The target is a putative nickel-responsive regulator.

Target sequence: MRRYTISIEDELGEQFEAWAQRHGYENRSEAIRDLLRDRLGAEQLGDDPQAPCVAATSYVYDHEELDLSRRLIGHQHAHHDLNISTLHVHLDSHLCMEVTVLQGPHRAVLQHARALTAERGVRHGQIHVVPLGSDGAPESPAMPAPRPTRGRRRRHGHHDH

Starting binder sequence: HRRRLRVRDRFRFGGEEEELRFESESDDADELIRQFEEAAEEFLEEVREELRREGVSEEEFERDKEFFRDIAEAEIEIIRDFLERNQ

This is the structural model for those sequences.
């Protein structure tokens, strides 16, 4: 295990502590390791935002908090075209874990995975690159790149111009 | 402690989208994993029979099957690691 000593500005330190508390971390080292894994996992997919990827995101939450549950379901429905699997594990009467597997352009996959893990009350959010078998690619994996939302106009479906 | 595993997997086989739905409950994590693996193989056999009736080649099915198994293996590793850490 490597050990690091870092100095952080007071305001940034306060933001980190608030984030860690919001996400239910009990110690700073765990919170920092999860931040590093999330950022470095996303960087392993490369800098091309259109590169195809498959990633799994996992997170823990209290499913009896109905507002949080509804927000998570809303994210899943809004990005249903990226979702190829959702695992749900009941841990006890309150806590559950979900693993959501996403396929699509790297930027779209990353944006959706980060939206899930950024919800208030979500714990232990992680993004994992899914290793594919020999030769890798499925028969027709191509997905259109997501287009940015523009103010008063939305483009429907995928089309090239 | 009792655990519930609930899965929805969507994959293309021969150009058609198929969905595995699985739910089980046990206080033994290894049993949940074994039951999921069994359900996944059963699902694959059902898809093979359907695609065979539609004239889809075994080669097309085998490629999509490998992708499905890679996803399931990743899901299993994540679940097993979490359950071991949160006994």
């Amino acid at each position: 295990m490597r050990r690091y000593t870092i100095s952080i500005e007071d305001e940034l330190g306060e933001q980190f502590e608030a984030w860690a508390q919001r996400h239910g971390y009990e110690n700073r080292s765990e919170a920092i390791r999860d931040l590093l894994r999330d950022r470095l996992g996303a960087e392993q997919l490369g800098d091309d935002p259109q590169a195809p990827c498959v990633a799994a995101t996992s997170y823990v939450y209290d499913h009896e908090e109905l507002d949080l549950s509804r927000r998570l379901i809303g994210h899943q429905h809004a990005h249903h075209d990226l979702n190829i699997s959702t695992l749900h594990v009941h841990l006890d009467s309150h806590l559950c874990m979900e693993v959501t597997v996403l396929q699509g352009p790297h930027r779209a996959v990353l944006q959706h995975a980060r939206a899930l893990t950024a919800e208030r009350g979500v714990r232990h959010g992680q993004i994992h690159v899914v290793p594919l078998g020999s030769d890798g690619a499925p028969e027709s994996p191509a997905m259109p790149a997501p287009r940015p939302t523009r103010g008063r106009r939305r483009r429907h479906g995928h089309h090239d111009h | 402690h009792r655990r519930r595993l609930r899965v929805r997997d969507r994959f293309r086989f021969g150009g058609e989208e198929e969905e595995l739905r699985f739910e089980s409950e046990s206080d033994d994590a290894d049993e949940l994993i074994r039951q999921f693996e069994e359900a996944a193989e059963e699902f694959l056999e059902e898809v093979r029979e359907e695609l065979r009736r539609e004239g889809v080649s075994e080669e097309e099915f085998e490629r999509d099957k490998e992708f499905f198994r890679d996803i399931a293996e990743a899901e299993i590793e994540i679940i097993r690691d979490f359950l071991e850490r949160n006994q």

All structures and outcomes here are computed predictions, and none has been checked by experiment.

## Variant 1

Q: With the starting design as the reference, what does F82K in the binder's second helix do?

A: It ranks far worse. F82 rests against the target's V60, L91 and M97, whereas the lysine variant yields no reliable pose. A charge is probably poorly tolerated on this hydrophobic patch.

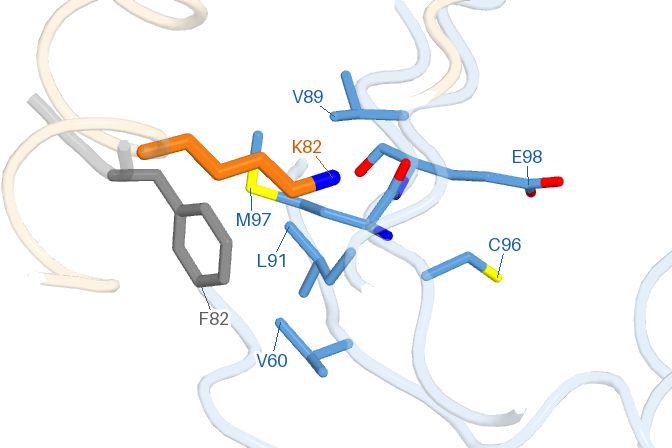
F82K overlaid on the reference pose near target V60, L91 and M97, with the old side chain gray, the new one orange and target residues blue. Each close-up shows one of several predicted models, with close polar atoms joined by dashes; the text follows the consensus of the predictions, so the two can differ.

## Variant 2

Q: How does F82L fare at the same site?

A: It is far inferior by the score. Again the model cannot place the binder with confidence. Since leucine is also hydrophobic, the patch seems to need phenylalanine's size or flat ring as well. F82 stays.

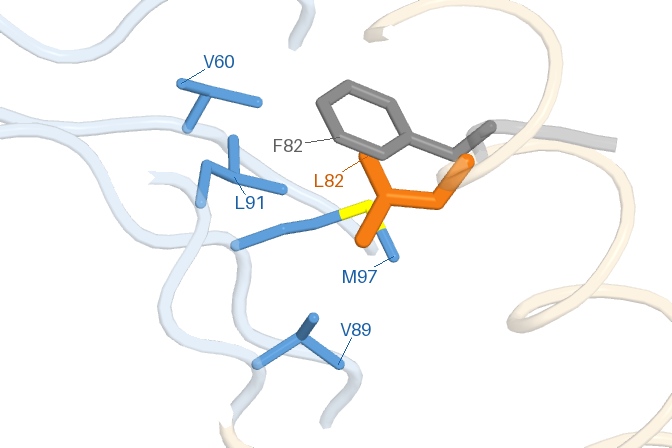
F82L overlaid on the reference pose near target V60, V89, L91 and M97.

## Variant 3

Q: What follows from D64N in the binder's second helix?

A: The ranking hardly moves. D64 has no lasting target contact, and N64 only grazes the target's P138, S140 and P141. The pose shifts, and binder R6 replaces R4 as the backbone partner of target H90. The change is not kept.

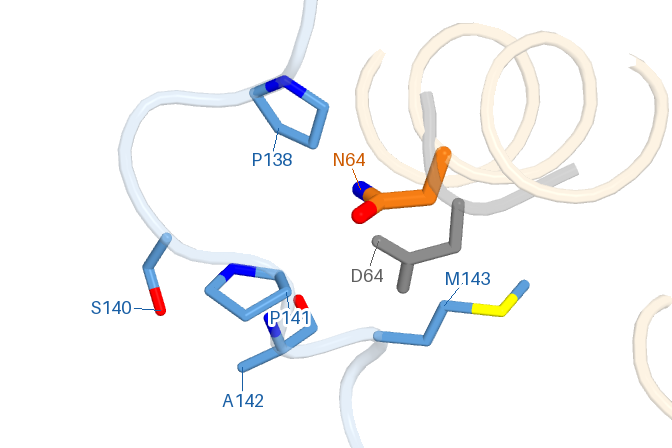
D64N in the new pose near target P138, S140 and P141.

## Variant 4

Q: What about R8H in the binder's first strand?

A: It is predicted to improve binding and becomes the reference. Both residues form a backbone hydrogen bond with target T86, so that contact does not explain the gain. Elsewhere, binder F11 picks up target I84 as binder I71 loses it, and binder F67 reaches target Q103.

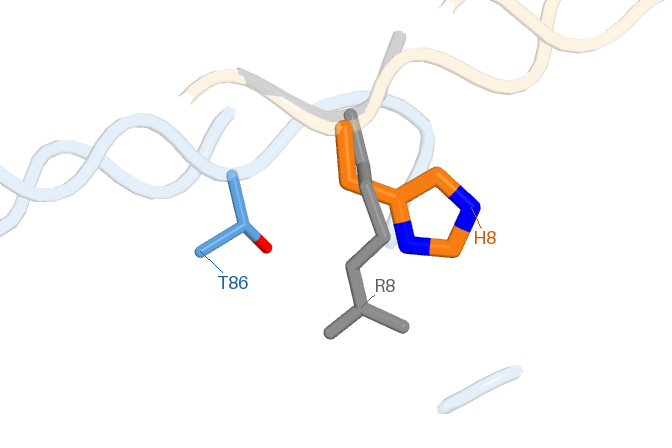
R8H in the new pose beside target T86.

## Variant 5

Q: How does D70L, in the binder's second helix, compare with the R8H reference?

A: It is predicted to impair binding severely. D70 lies against target L132, but L70 finds no stable partner. Binder R10 also loses its hydrogen bond to the backbone of target H80. This loop may suit a short polar group better than a hydrophobic one, so D70 stays.

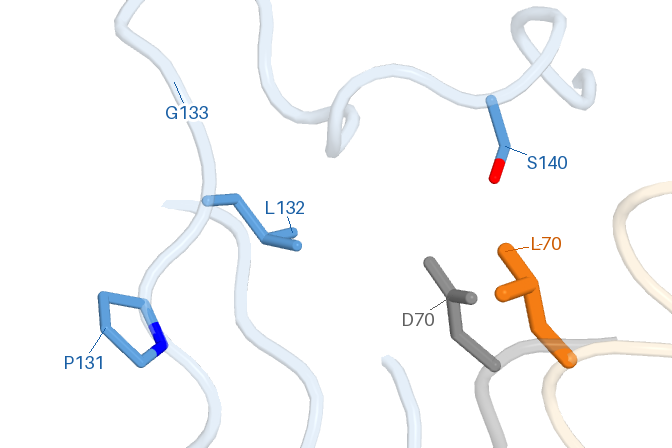
D70L near target P131, L132 and G133.

## Variant 6

Q: What is the effect of R4Y in the binder's first strand?

A: It ranks worse and is dropped. Y4 keeps the backbone hydrogen bond to target H90 and adds packing against that residue. Binder I78 gains target M97, while binder F11 loses target S85. These contacts offer no clear reason for the decline.

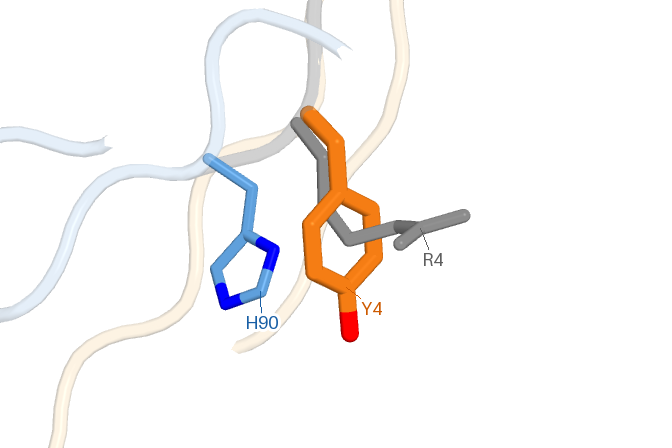
R4Y in the new pose beside target H90.

## Variant 7

Q: What happens with E50D in the binder's first helix?

A: The score is essentially unchanged. E50 has no regular partner in this reference, while D50 packs against target R152 and forms a salt bridge with it. R152 lies in the target's probably flexible tail, where an ion pair may be worth little. E50 stays.

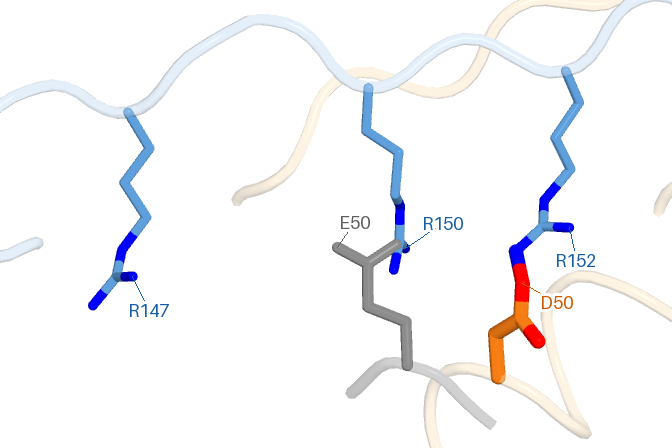
E50D near target R147, R150 and R152.

## Variant 8

Q: Where does S24Y, in the binder's second strand, rank?

A: It is about level with the reference. S24 makes no persistent contact, whereas Y24 lies against the target's G157, H158 and D160. Binder E23 and A39 also engage target H156, although binder R21 nears the like-charged target R153. The extra tail contacts bring no net gain, and S24 stays.

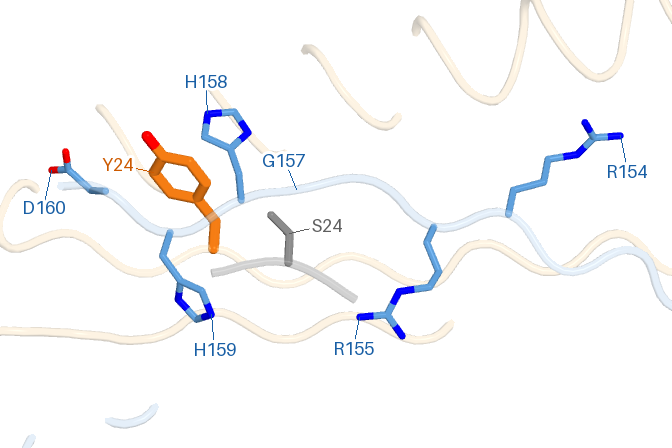
S24Y near target G157, H158 and D160.

## Variant 9

Q: What does E46Q do in the binder's first helix?

A: It leaves predicted binding much the same. Neither side chain holds a target contact, which may be why the charge matters little. The pose shifts, and binder R10 loses its hydrogen bond to the backbone of target H80. The reference stands.

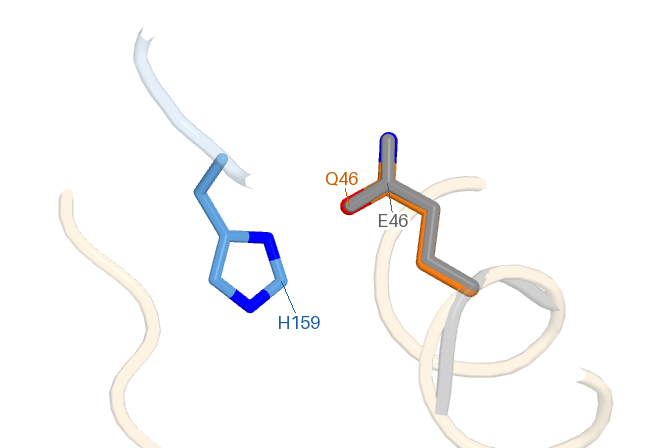
E46Q in the new pose near target H159.

## Variant 10

Q: How does F11Y in the binder's first strand perform?

A: It is predicted to destabilize the complex greatly. F11 touches target I84 and S85, but Y11 retains only S85. The pose shifts and, despite some new packing, binder R4, R6 and H8 lose their backbone hydrogen bonds to target H90, H88 and T86. The added hydroxyl may be hard to accommodate without disturbing this strand pairing. F11 stays.

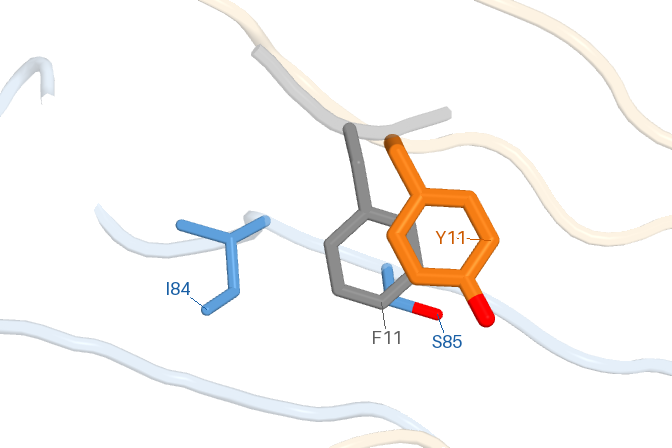
F11Y in the new pose near target I84 and S85.

## Variant 11

Q: What comes of E19S in the binder's second strand?

A: The rank is about the same, so the change is left out. E19 has no consistent partner here, while S19 pairs with target R152 through the backbone. Binder E17, R21 and E23 also gain contacts with the target's tail, again without apparent benefit.

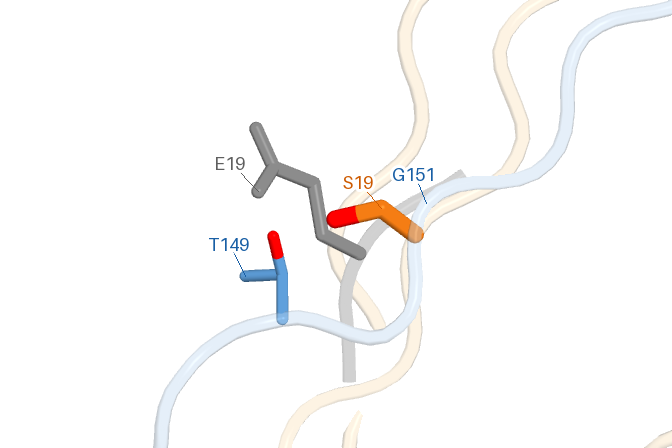
E19S near target T149 and G151.

## Variant 12

Q: What is the result of E75Q in the binder's second helix?

A: It is superior by the score, making R8H/E75Q the reference. Like E75, Q75 hydrogen-bonds to target S85 and packs against L87 and V101. It also touches target V99 and hydrogen-bonds to its backbone. A neutral amide is probably easier to bury here than a carboxylate, and it can donate hydrogen bonds. Nearby, binder D70 bonds to the backbone of target G133, binder I71 regains target I84, and binder F82 reaches target H124.

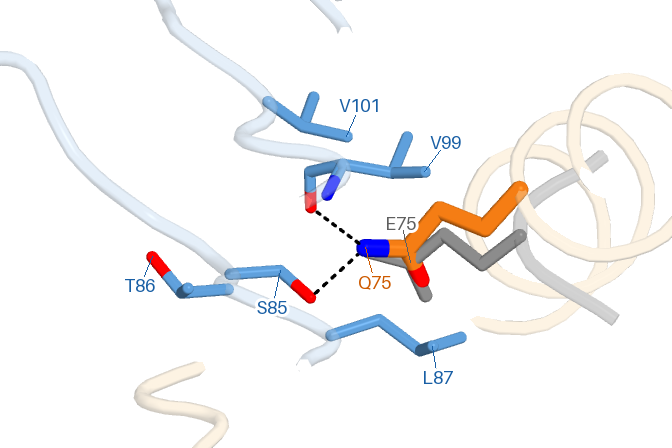
E75Q among target S85, L87, V99 and V101.

## Variant 13

Q: How does H8V in the binder's first strand compare with the R8H/E75Q reference?

A: The two rank about equally, and H8 stays. Valine preserves the backbone hydrogen bond to target T86. The earlier gain at this position may therefore owe more to removing arginine's length or charge than to histidine itself.

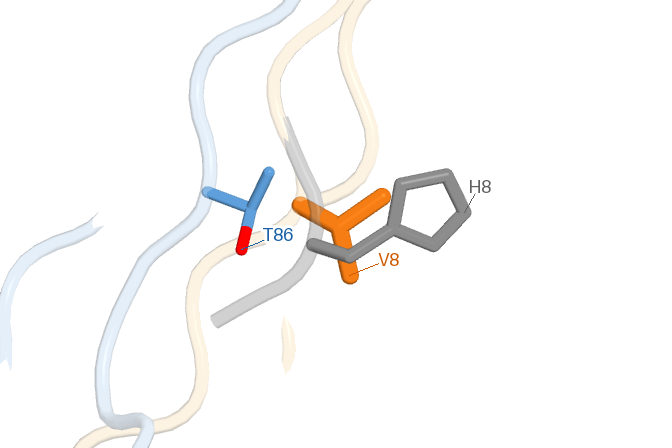
H8V beside target T86.

## Variant 14

Q: What does I71W do in the binder's second helix?

A: It ranks far below the reference. I71 nestles against target I84 and V101, while the tryptophan variant has no dependable pose. Its double ring is probably too bulky for the space, so I71 stays.

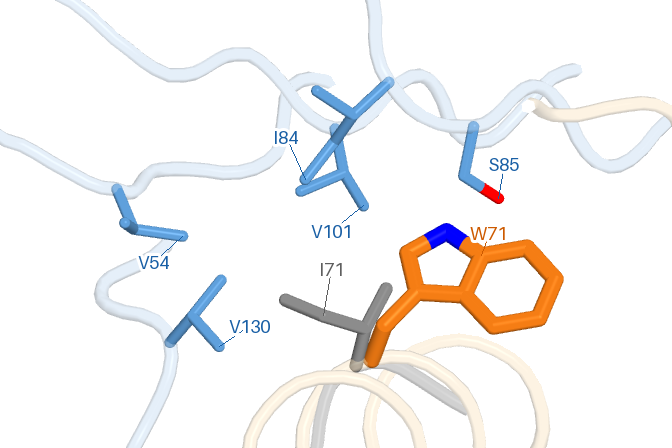
I71W overlaid on the reference pose near target V54, I84 and V101.

## Variant 15

Q: What follows from the charge reversal E77R in the binder's second helix?

A: Predicted binding is little affected. Neither residue stays in contact with the target, suggesting a tolerant position. Binder D70, I71 and A74 lose contacts with target G133, I84 and V130, respectively, without a clear cost. The change is not adopted.

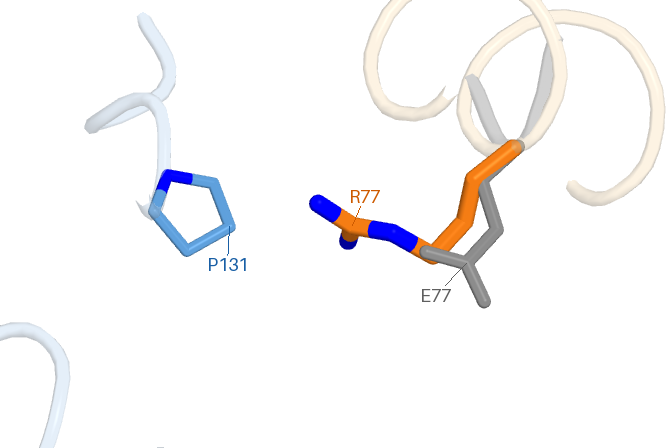
E77R in the new pose near target P131.

## Variant 16

Q: How does E46D in the binder's first helix fare?

A: It makes no real difference to the score. In this reference E46 forms a salt bridge with target R154, and the shorter D46 does too. E46 is retained.

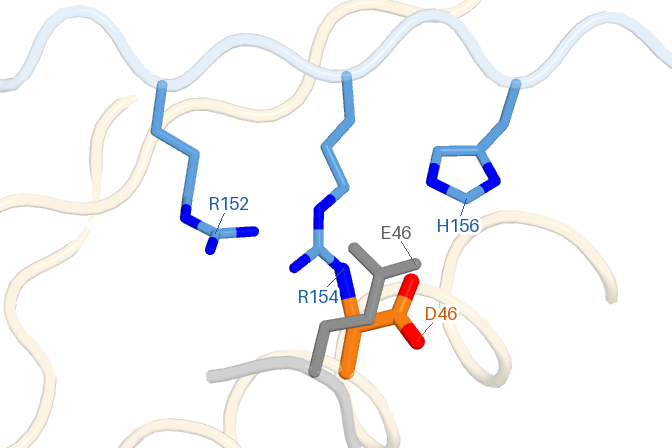
E46D near target R152, R154 and H156.

## The resulting design

The best design overall carries R8H/E75Q. It ranks far better than the start, and its interface is predicted with confidence.

Final binder sequence: HRRRLRVHDRFRFGGEEEELRFESESDDADELIRQFEEAAEEFLEEVREELRREGVSEEEFERDKEFFRDIAEAQIEIIRDFLERNQ

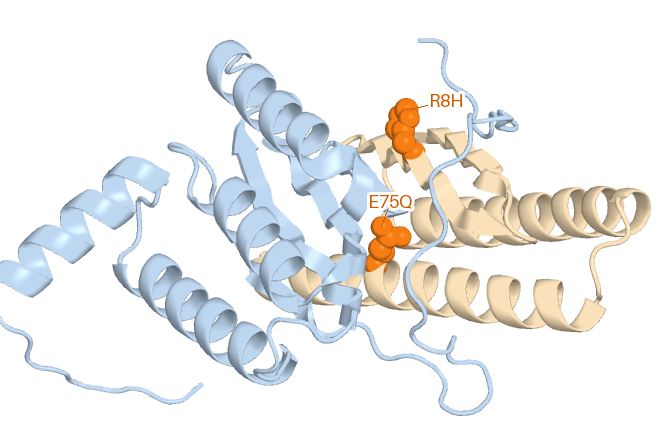
The final complex, with the target pale blue, the binder pale orange and the R8H/E75Q side chains as orange spheres.

## What the target wants

The predictions favor a binder strand paired with the edge of the target's sheet, with binder positions 4, 6, 8 and 10 forming backbone hydrogen bonds to target H90, H88, T86 and I84. Along this strand they prefer histidine or, apparently, valine to arginine at 8, arginine to tyrosine at 4, and phenylalanine to tyrosine at 11.

They also favor a helix covering the sheet's hydrophobic face through binder F67, I71, A74, I78, I79 and F82. Position 82 is best served by phenylalanine against target V60, L91 and M97, and position 71 by a moderately sized hydrophobic residue such as isoleucine. Two polar residues complete the helix's contacts: neutral Q75, bonding to target S85 and the V99 backbone, and D70 beside target L132 and G133.

The predictions argue against lysine or leucine at binder position 82, tryptophan at 71, leucine at 70 and a buried negative charge at 75. The changes tried at 46, 64 and 77 matter little, and added contacts with the target's arginine- and histidine-rich tail bring no clear predicted benefit.